How does a protein grip a surface where greasy side chains sit among charges? This acyl carrier protein from Myxococcota presents a helix with isoleucines and a valine, bordered by acidic residues and arginines, and covering any of them displaces water. Every structure and binding outcome here comes from computation, with nothing measured at the bench.

The target: MTRDEIQARITEILVDSFELEADEIKPESTLYEELDLDSIDAIDIFVQLREVTGRRPDPEEARKIRTVQELIEFVEAEIAKGPEAEGEGGAPPDPRELFGKDKD

The starting minibinder, of 93 residues: PSPAERERLKPELLRRLSELMEKYVGKGEGRPPDREIRRIIGDYPAIMFEDFYDIFQVLIGVINNSAKSEEQREELKRIFKQIKEHFKKRFNQ

Computed backbone of the complex, before any changes:
Amino acid sequence: MTRDEIQARITEILVDSFELEADEIKPESTLYEELDLDSIDAIDIFVQLREVTGRRPDPEEARKIRTVQELIEFVEAEIAKGPEAEGEGGAPPDPRELFGKDKD
Amino acid sequence: PSPAERERLKPELLRRLSELMEKYVGKGEGRPPDREIRRIIGDYPAIMFEDFYDIFQVLIGVINNSAKSEEQREELKRIFKQIKEHFKKRFNQ
Repeated sequence: MTRDEIQARITEILVDSFELEADEIKPESTLYEELDLDSIDAIDIFVQLREVTGRRPDPEEARKIRTVQELIEFVEAEIAKGPEAEGEGGAPPDPRELFGKDKD
Repeated sequence: PSPAERERLKPELLRRLSELMEKYVGKGEGRPPDREIRRIIGDYPAIMFEDFYDIFQVLIGVINNSAKSEEQREELKRIFKQIKEHFKKRFNQ
């Protein structure tokens, strides 16, 4: 994906999930200050971005991201690393874990 | 609360929230009572902020897998936002 495509996807997430307008989202926009997001919103964003990157974000790296431009660059770098194999960066839930009451 | 205790309780919380989302999709505006959400979340005080990535991953999966129309997808998104607001109230205030 190009940076423009990554930026378009991030903009789509922000507009669709957080009632933002596309024209108020710029690379220099600060996520927590200008766009009025919080840490729970960031988790939501990173969950949606895993579908693009194929990778669960390192929490330490994710905490450093402050602007839309930094988020774009983070996503680009994660794509360049390639998708994670299951169990490397955060496995999908095992169906048995989702149904913990079904079986002993 | 211990990590082992949270891992034991997290699947139950996820099941109940998933069932709630599916129960209310297609019923008017798809809005569960806030008291029902608060009760479910309140039953699991051991769930911590670090559990939310896994929780949200499952709930977003419900939206993607259970919507039978664009209308239902929007209803499920609204229910997810409502659930998220209850978590915010618990942990941000």

The binder faces the site mainly with its third and fourth helices. Substitutions are always in the binder, and each variant is made from, and compared with, the best design so far.

Does P11R with F49M help or hurt?

Prediction: Neither. In the first helix, Pro11 touches target Leu98, while arginine finds no steady partner. In the third, Phe49 covers target Ser39, Ile40 and Ile43, while methionine reaches only Ile40. New contacts from binder Gln57 to target Pro92 and Pro93 may compensate. We keep the starting design.

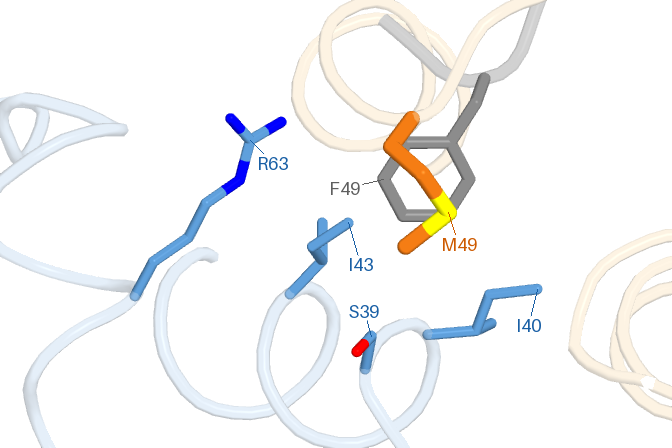
F49M near target Ser39, Ile40 and Ile43, with the old side chain gray, the new one orange and target residues blue. Only one of the repeated predictions is pictured each time, with dashes for its possible hydrogen bonds; a bond that most other predictions lack is treated as absent in the text.

Will the target be bound less tightly after F56H and F87N?

Prediction: Yes, far less tightly. Binder Phe56 lies against target Ile40, Ile43 and Asp44, whereas Phe87 only grazes Ile40. The variant cannot be placed reliably. A smaller, more polar ring at 56 probably suits the isoleucines poorly, though F87N may contribute.

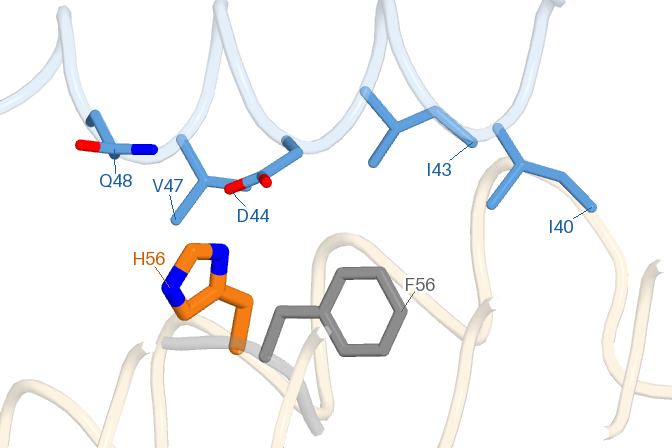
F56H beside target Ile40, Ile43 and Asp44.

Would you expect F56N with K84Y to destabilise the complex?

Prediction: Yes, it is likely much less stable, and no clear binding arrangement emerges. Asparagine lacks the phenyl ring's hydrophobic surface, and tyrosine cannot replace the salt bridges from binder Lys84, in the fourth helix, to target Asp41 and Asp44. Either loss could be responsible.

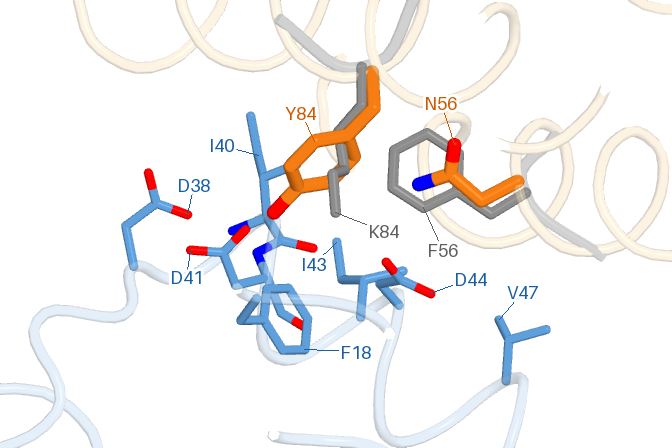
K84Y and F56N laid onto the earlier pose, near target Ile40, Asp41 and Asp44.

Do E12I and F56G make this a better binder?

Prediction: No, a worse one, with an uncertain position on the target. Binder Glu12 has no lasting target contact, so suspicion falls on glycine, which removes the side chain covering the target's isoleucines and tends to loosen helices.

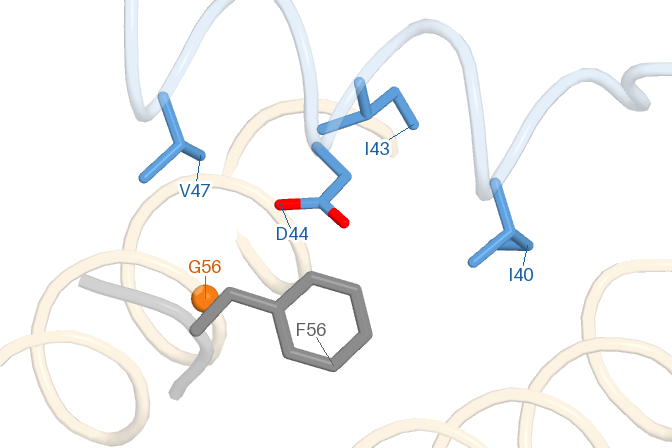
F56G opposite target Ile40, Ile43 and Asp44.

Is the variant with P11N and F56V worth pursuing?

Prediction: No, it binds worse and has no dependable docking. Binder Pro11, which touches target Leu98, is gone too, but valine's short branches plausibly cannot span the patch that Phe56 covers. Being hydrophobic may not be enough.

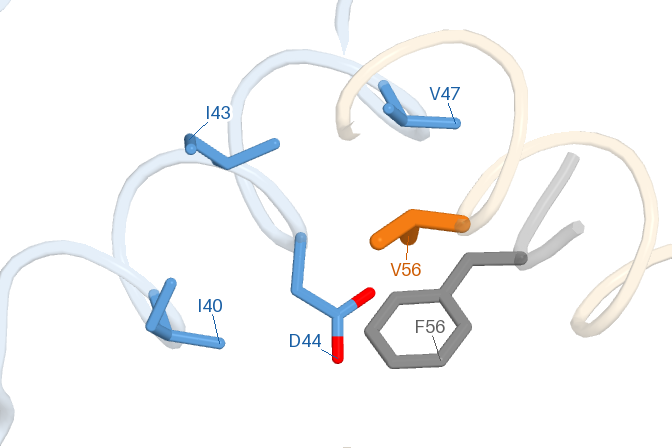
F56V near target Ile40, Ile43 and Val47.

Can you judge whether Y53Q with Q57F gives a better or a worse binder?

Prediction: Neither; it stays comparable. Binder Tyr53 spans target Ile43, Phe46, Val47, Arg56 and Pro57, and glutamine retains only Val47. A helical turn along, Phe57 trades Gln57's hydrogen bond to target Arg50 for packing against Val47, Arg50 and the stretch from Gly90 to Pro93. Further contacts with the target's tail appear, so gains may offset losses.

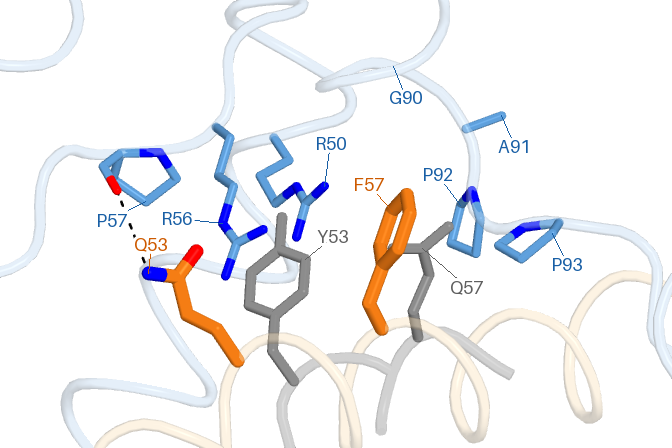
Y53Q and Q57F among target Arg50, Arg56, Pro57 and Pro92.

Does F49E with Y53F help or hurt?

Prediction: Neither. Binder Glu49 exchanges hydrophobic packing for a hydrogen bond to target Ser39. Phe53 keeps all of tyrosine's partners and adds target Arg50, suggesting that the ring matters more than its hydroxyl.

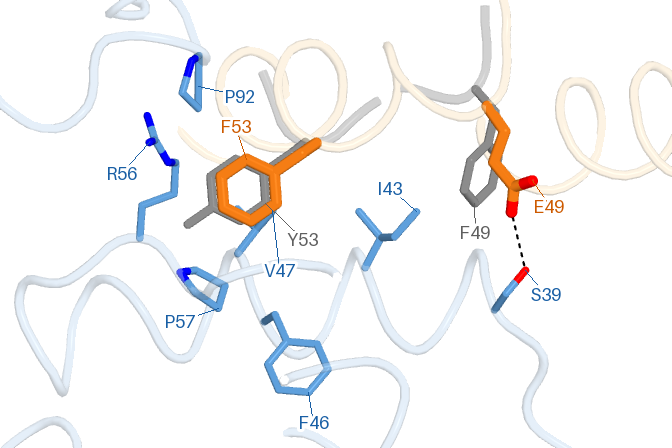
Y53F and F49E with target Ser39, Ile43, Phe46 and Arg56.

Will the target be held less tightly after K88Y and N92K?

Prediction: Yes, far less tightly, with no trustworthy pose. Binder Lys88 rests on target Ile40 and pairs with Asp41, while Asn92, in the binder's closing loop, hydrogen-bonds to target Asp38. A new positive charge at 92 apparently cannot make up for disturbing both.

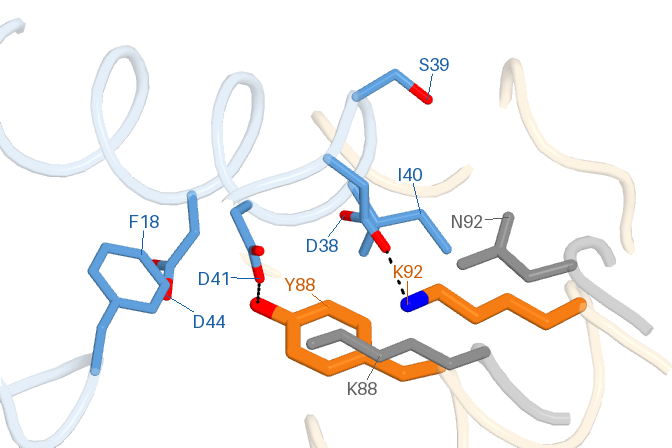
K88Y and N92K near target Asp38, Ile40 and Asp41.

Would you expect F52Y with N64H to destabilise the complex?

Prediction: No, stability likely stays the same. Binder Tyr52 covers target Ile40 and Ile43 as phenylalanine does. His64 merely brushes target Glu51, losing asparagine's hydrogen bond, and the bond from binder Asn92 to target Asp38 also goes. Neither bond seems essential. The starting design remains our reference.

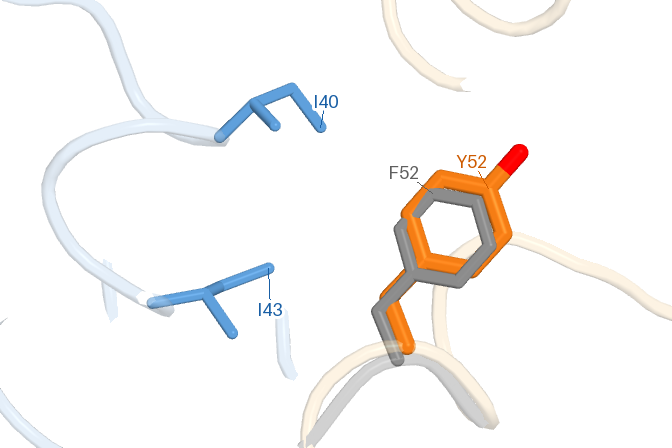
F52Y against target Ile40 and Ile43, with the old binder laid onto the new pose.

Do L14I and N92L make this a better binder?

Prediction: Yes, they do. Leu92 replaces the hydrogen bond to target Asp38 with packing against Asp38 and Ile40, plausibly extending the hydrophobic interface. The pose shifts, and binder Lys88 also reaches Asp38. Position 14 has no steady target contact before or after, but could act indirectly. Both substitutions are carried forward.

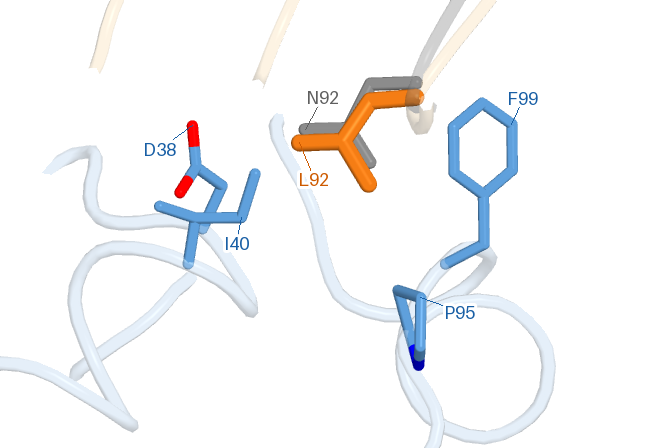
N92L beside target Asp38 and Ile40, with the old binder laid onto the new pose.

Is the variant with I60E and L92K worth pursuing?

Prediction: No, it binds far worse, and its placement is unresolved. Binder Ile60 meets target Val47, and Leu92 meets Asp38 and Ile40. Both become charged, and burying charge against those hydrocarbon side chains is probably costly.

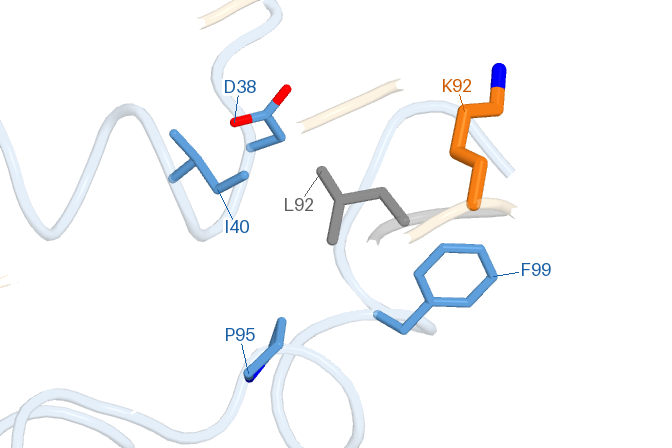
L92K laid onto the earlier pose, near target Asp38 and Ile40.

Would you call the binder better or worse after F52E and K88Y?

Prediction: Far worse, with no convincing complex. Glutamate replaces a ring lying on target Ile40 and Ile43, while tyrosine removes the lysine now pairing with target Asp38 and Asp41. Both make the binder more negative, which likely suits this acidic surface badly.

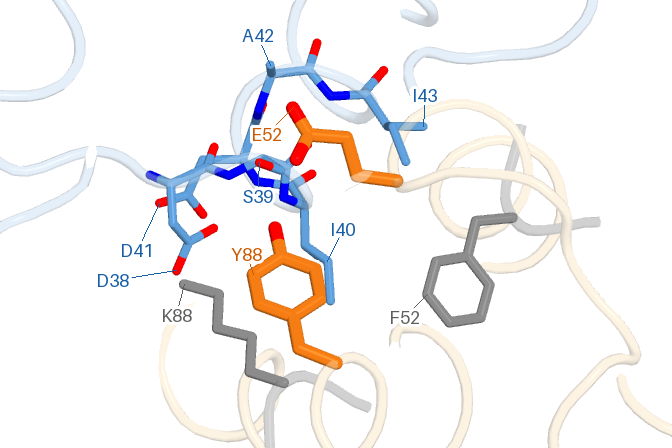
K88Y and F52E laid onto the earlier pose, near target Asp38, Ile40, Asp41 and Ile43.

Does Y53F with K84M help or hurt?

Prediction: It hurts greatly, leaving the docking uncertain. Phenylalanine preserves the packing of binder position 53 in an earlier variant, so the likelier cause is methionine, which has roughly lysine's length but cannot form its salt bridge to target Asp44.

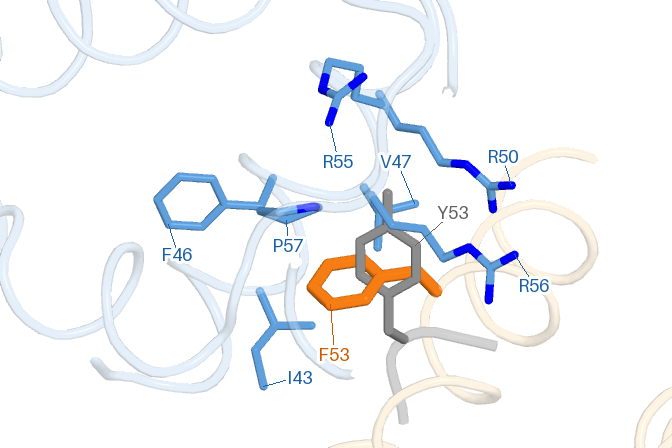
Y53F among target Ile43, Phe46, Val47 and Arg56.

Will the target be bound less tightly after Y53F and K84D?

Prediction: Yes, far less tightly, again without a settled pose. Aspartate removes the same salt bridge and may repel target Asp44. The evidence points toward positive charge at binder position 84, although no variant changes it alone.

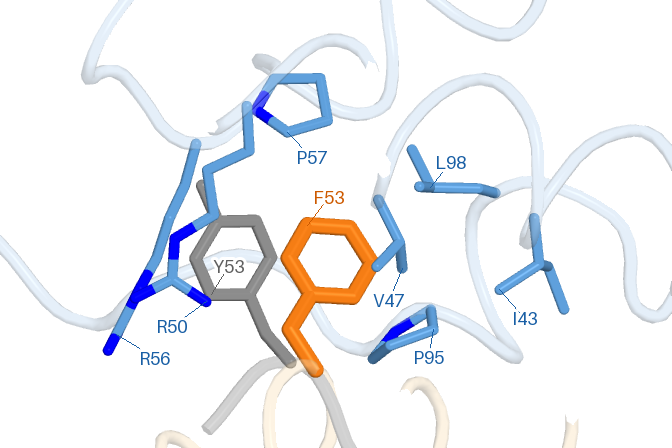
Y53F near target Ile43, Val47, Arg50 and Pro57.

Would you expect P11R with E22L to destabilise the complex?

Prediction: No, the complex is likely stabilised. Both positions lie in the binder's first helix, and neither holds a steady target contact before or after, so the contacts do not explain the gain. Both substitutions are kept.

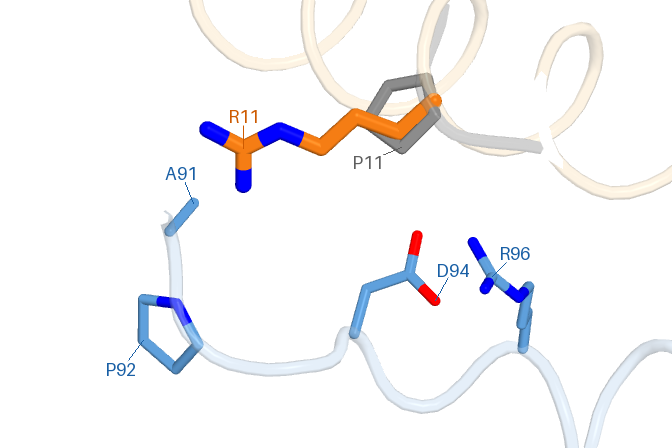
P11R with target Pro92, Asp94 and Arg96, the old binder laid onto the new pose.

Do F52I and Q57D make this a better binder?

Prediction: Yes, they do. Binder Ile52 maintains contact with target Ile40 and Ile43 without a ring. Asp57 still touches target Val47 and adds a salt bridge to Arg50, a plausible source of the gain, even as binder Phe49 loses target Ser39. Both substitutions go forward, with their contributions unseparated.

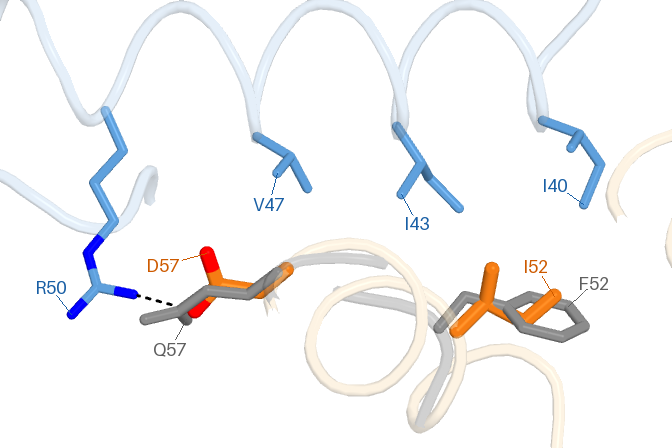
Q57D and F52I near target Ile40, Ile43, Val47 and Arg50, the old binder laid onto the new pose.

Is the variant with I14E and F56W worth pursuing?

Prediction: No, it binds far worse and cannot be positioned with confidence. Binder Ile14 by now touches target Phe99, an unpromising partner for glutamate. Tryptophan may be too bulky where Phe56 fits against target Ile40, Ile43 and Asp44.

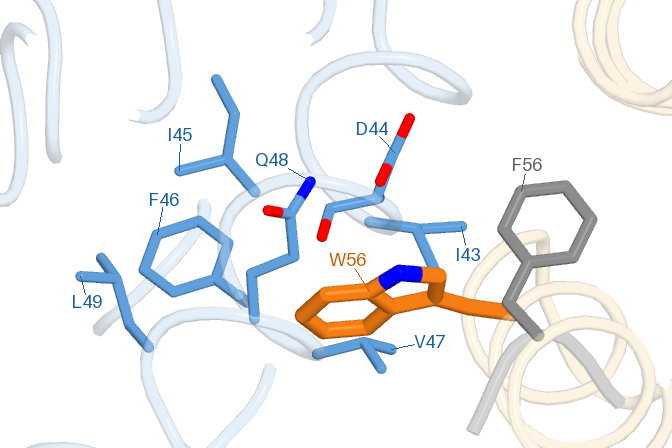
F56W laid onto the earlier pose, beside target Ile43, Asp44 and Val47.

The best design overall carries P11R, L14I, E22L, F52I, Q57D and N92L. It is predicted to bind far better than the start, with a confidently modelled interface.

Its sequence: PSPAERERLKRELIRRLSELMLKYVGKGEGRPPDREIRRIIGDYPAIMFEDIYDIFDVLIGVINNSAKSEEQREELKRIFKQIKEHFKKRFLQ

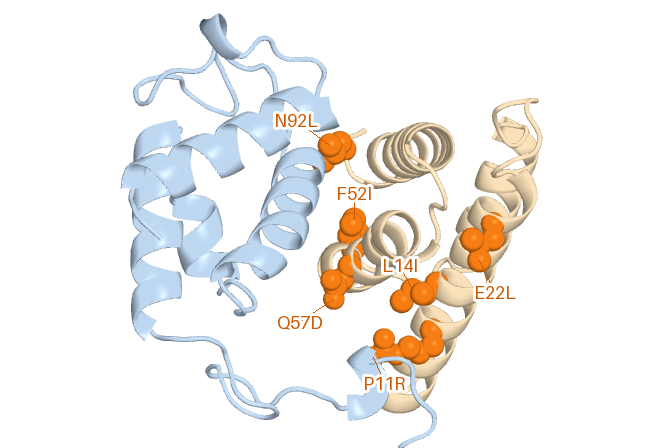
The final complex, with the target pale blue, the binder pale orange and side chains that differ from the start as orange spheres.

What, then, does this target want? The predictions favor a hydrophobic face over target Ile40, Ile43 and Val47: phenylalanine at binder position 56, an aromatic ring at 53, isoleucine or a ring at 52, isoleucine at 60 and leucine at 92. Around that face they favor complementary charges, with binder Lys84 and Lys88 meeting target Asp38, Asp41 and Asp44, and binder Asp57 and Asp54 meeting target Arg50 and Arg56. Binder positions 49 and 64 appear more forgiving.

Because the substitutions come in pairs, these preferences are inferences. On that evidence, avoid shrinking, enlarging or adding polarity to binder Phe56, removing the positive charge at 84 or 88, or placing charges at 52, 60 or 92.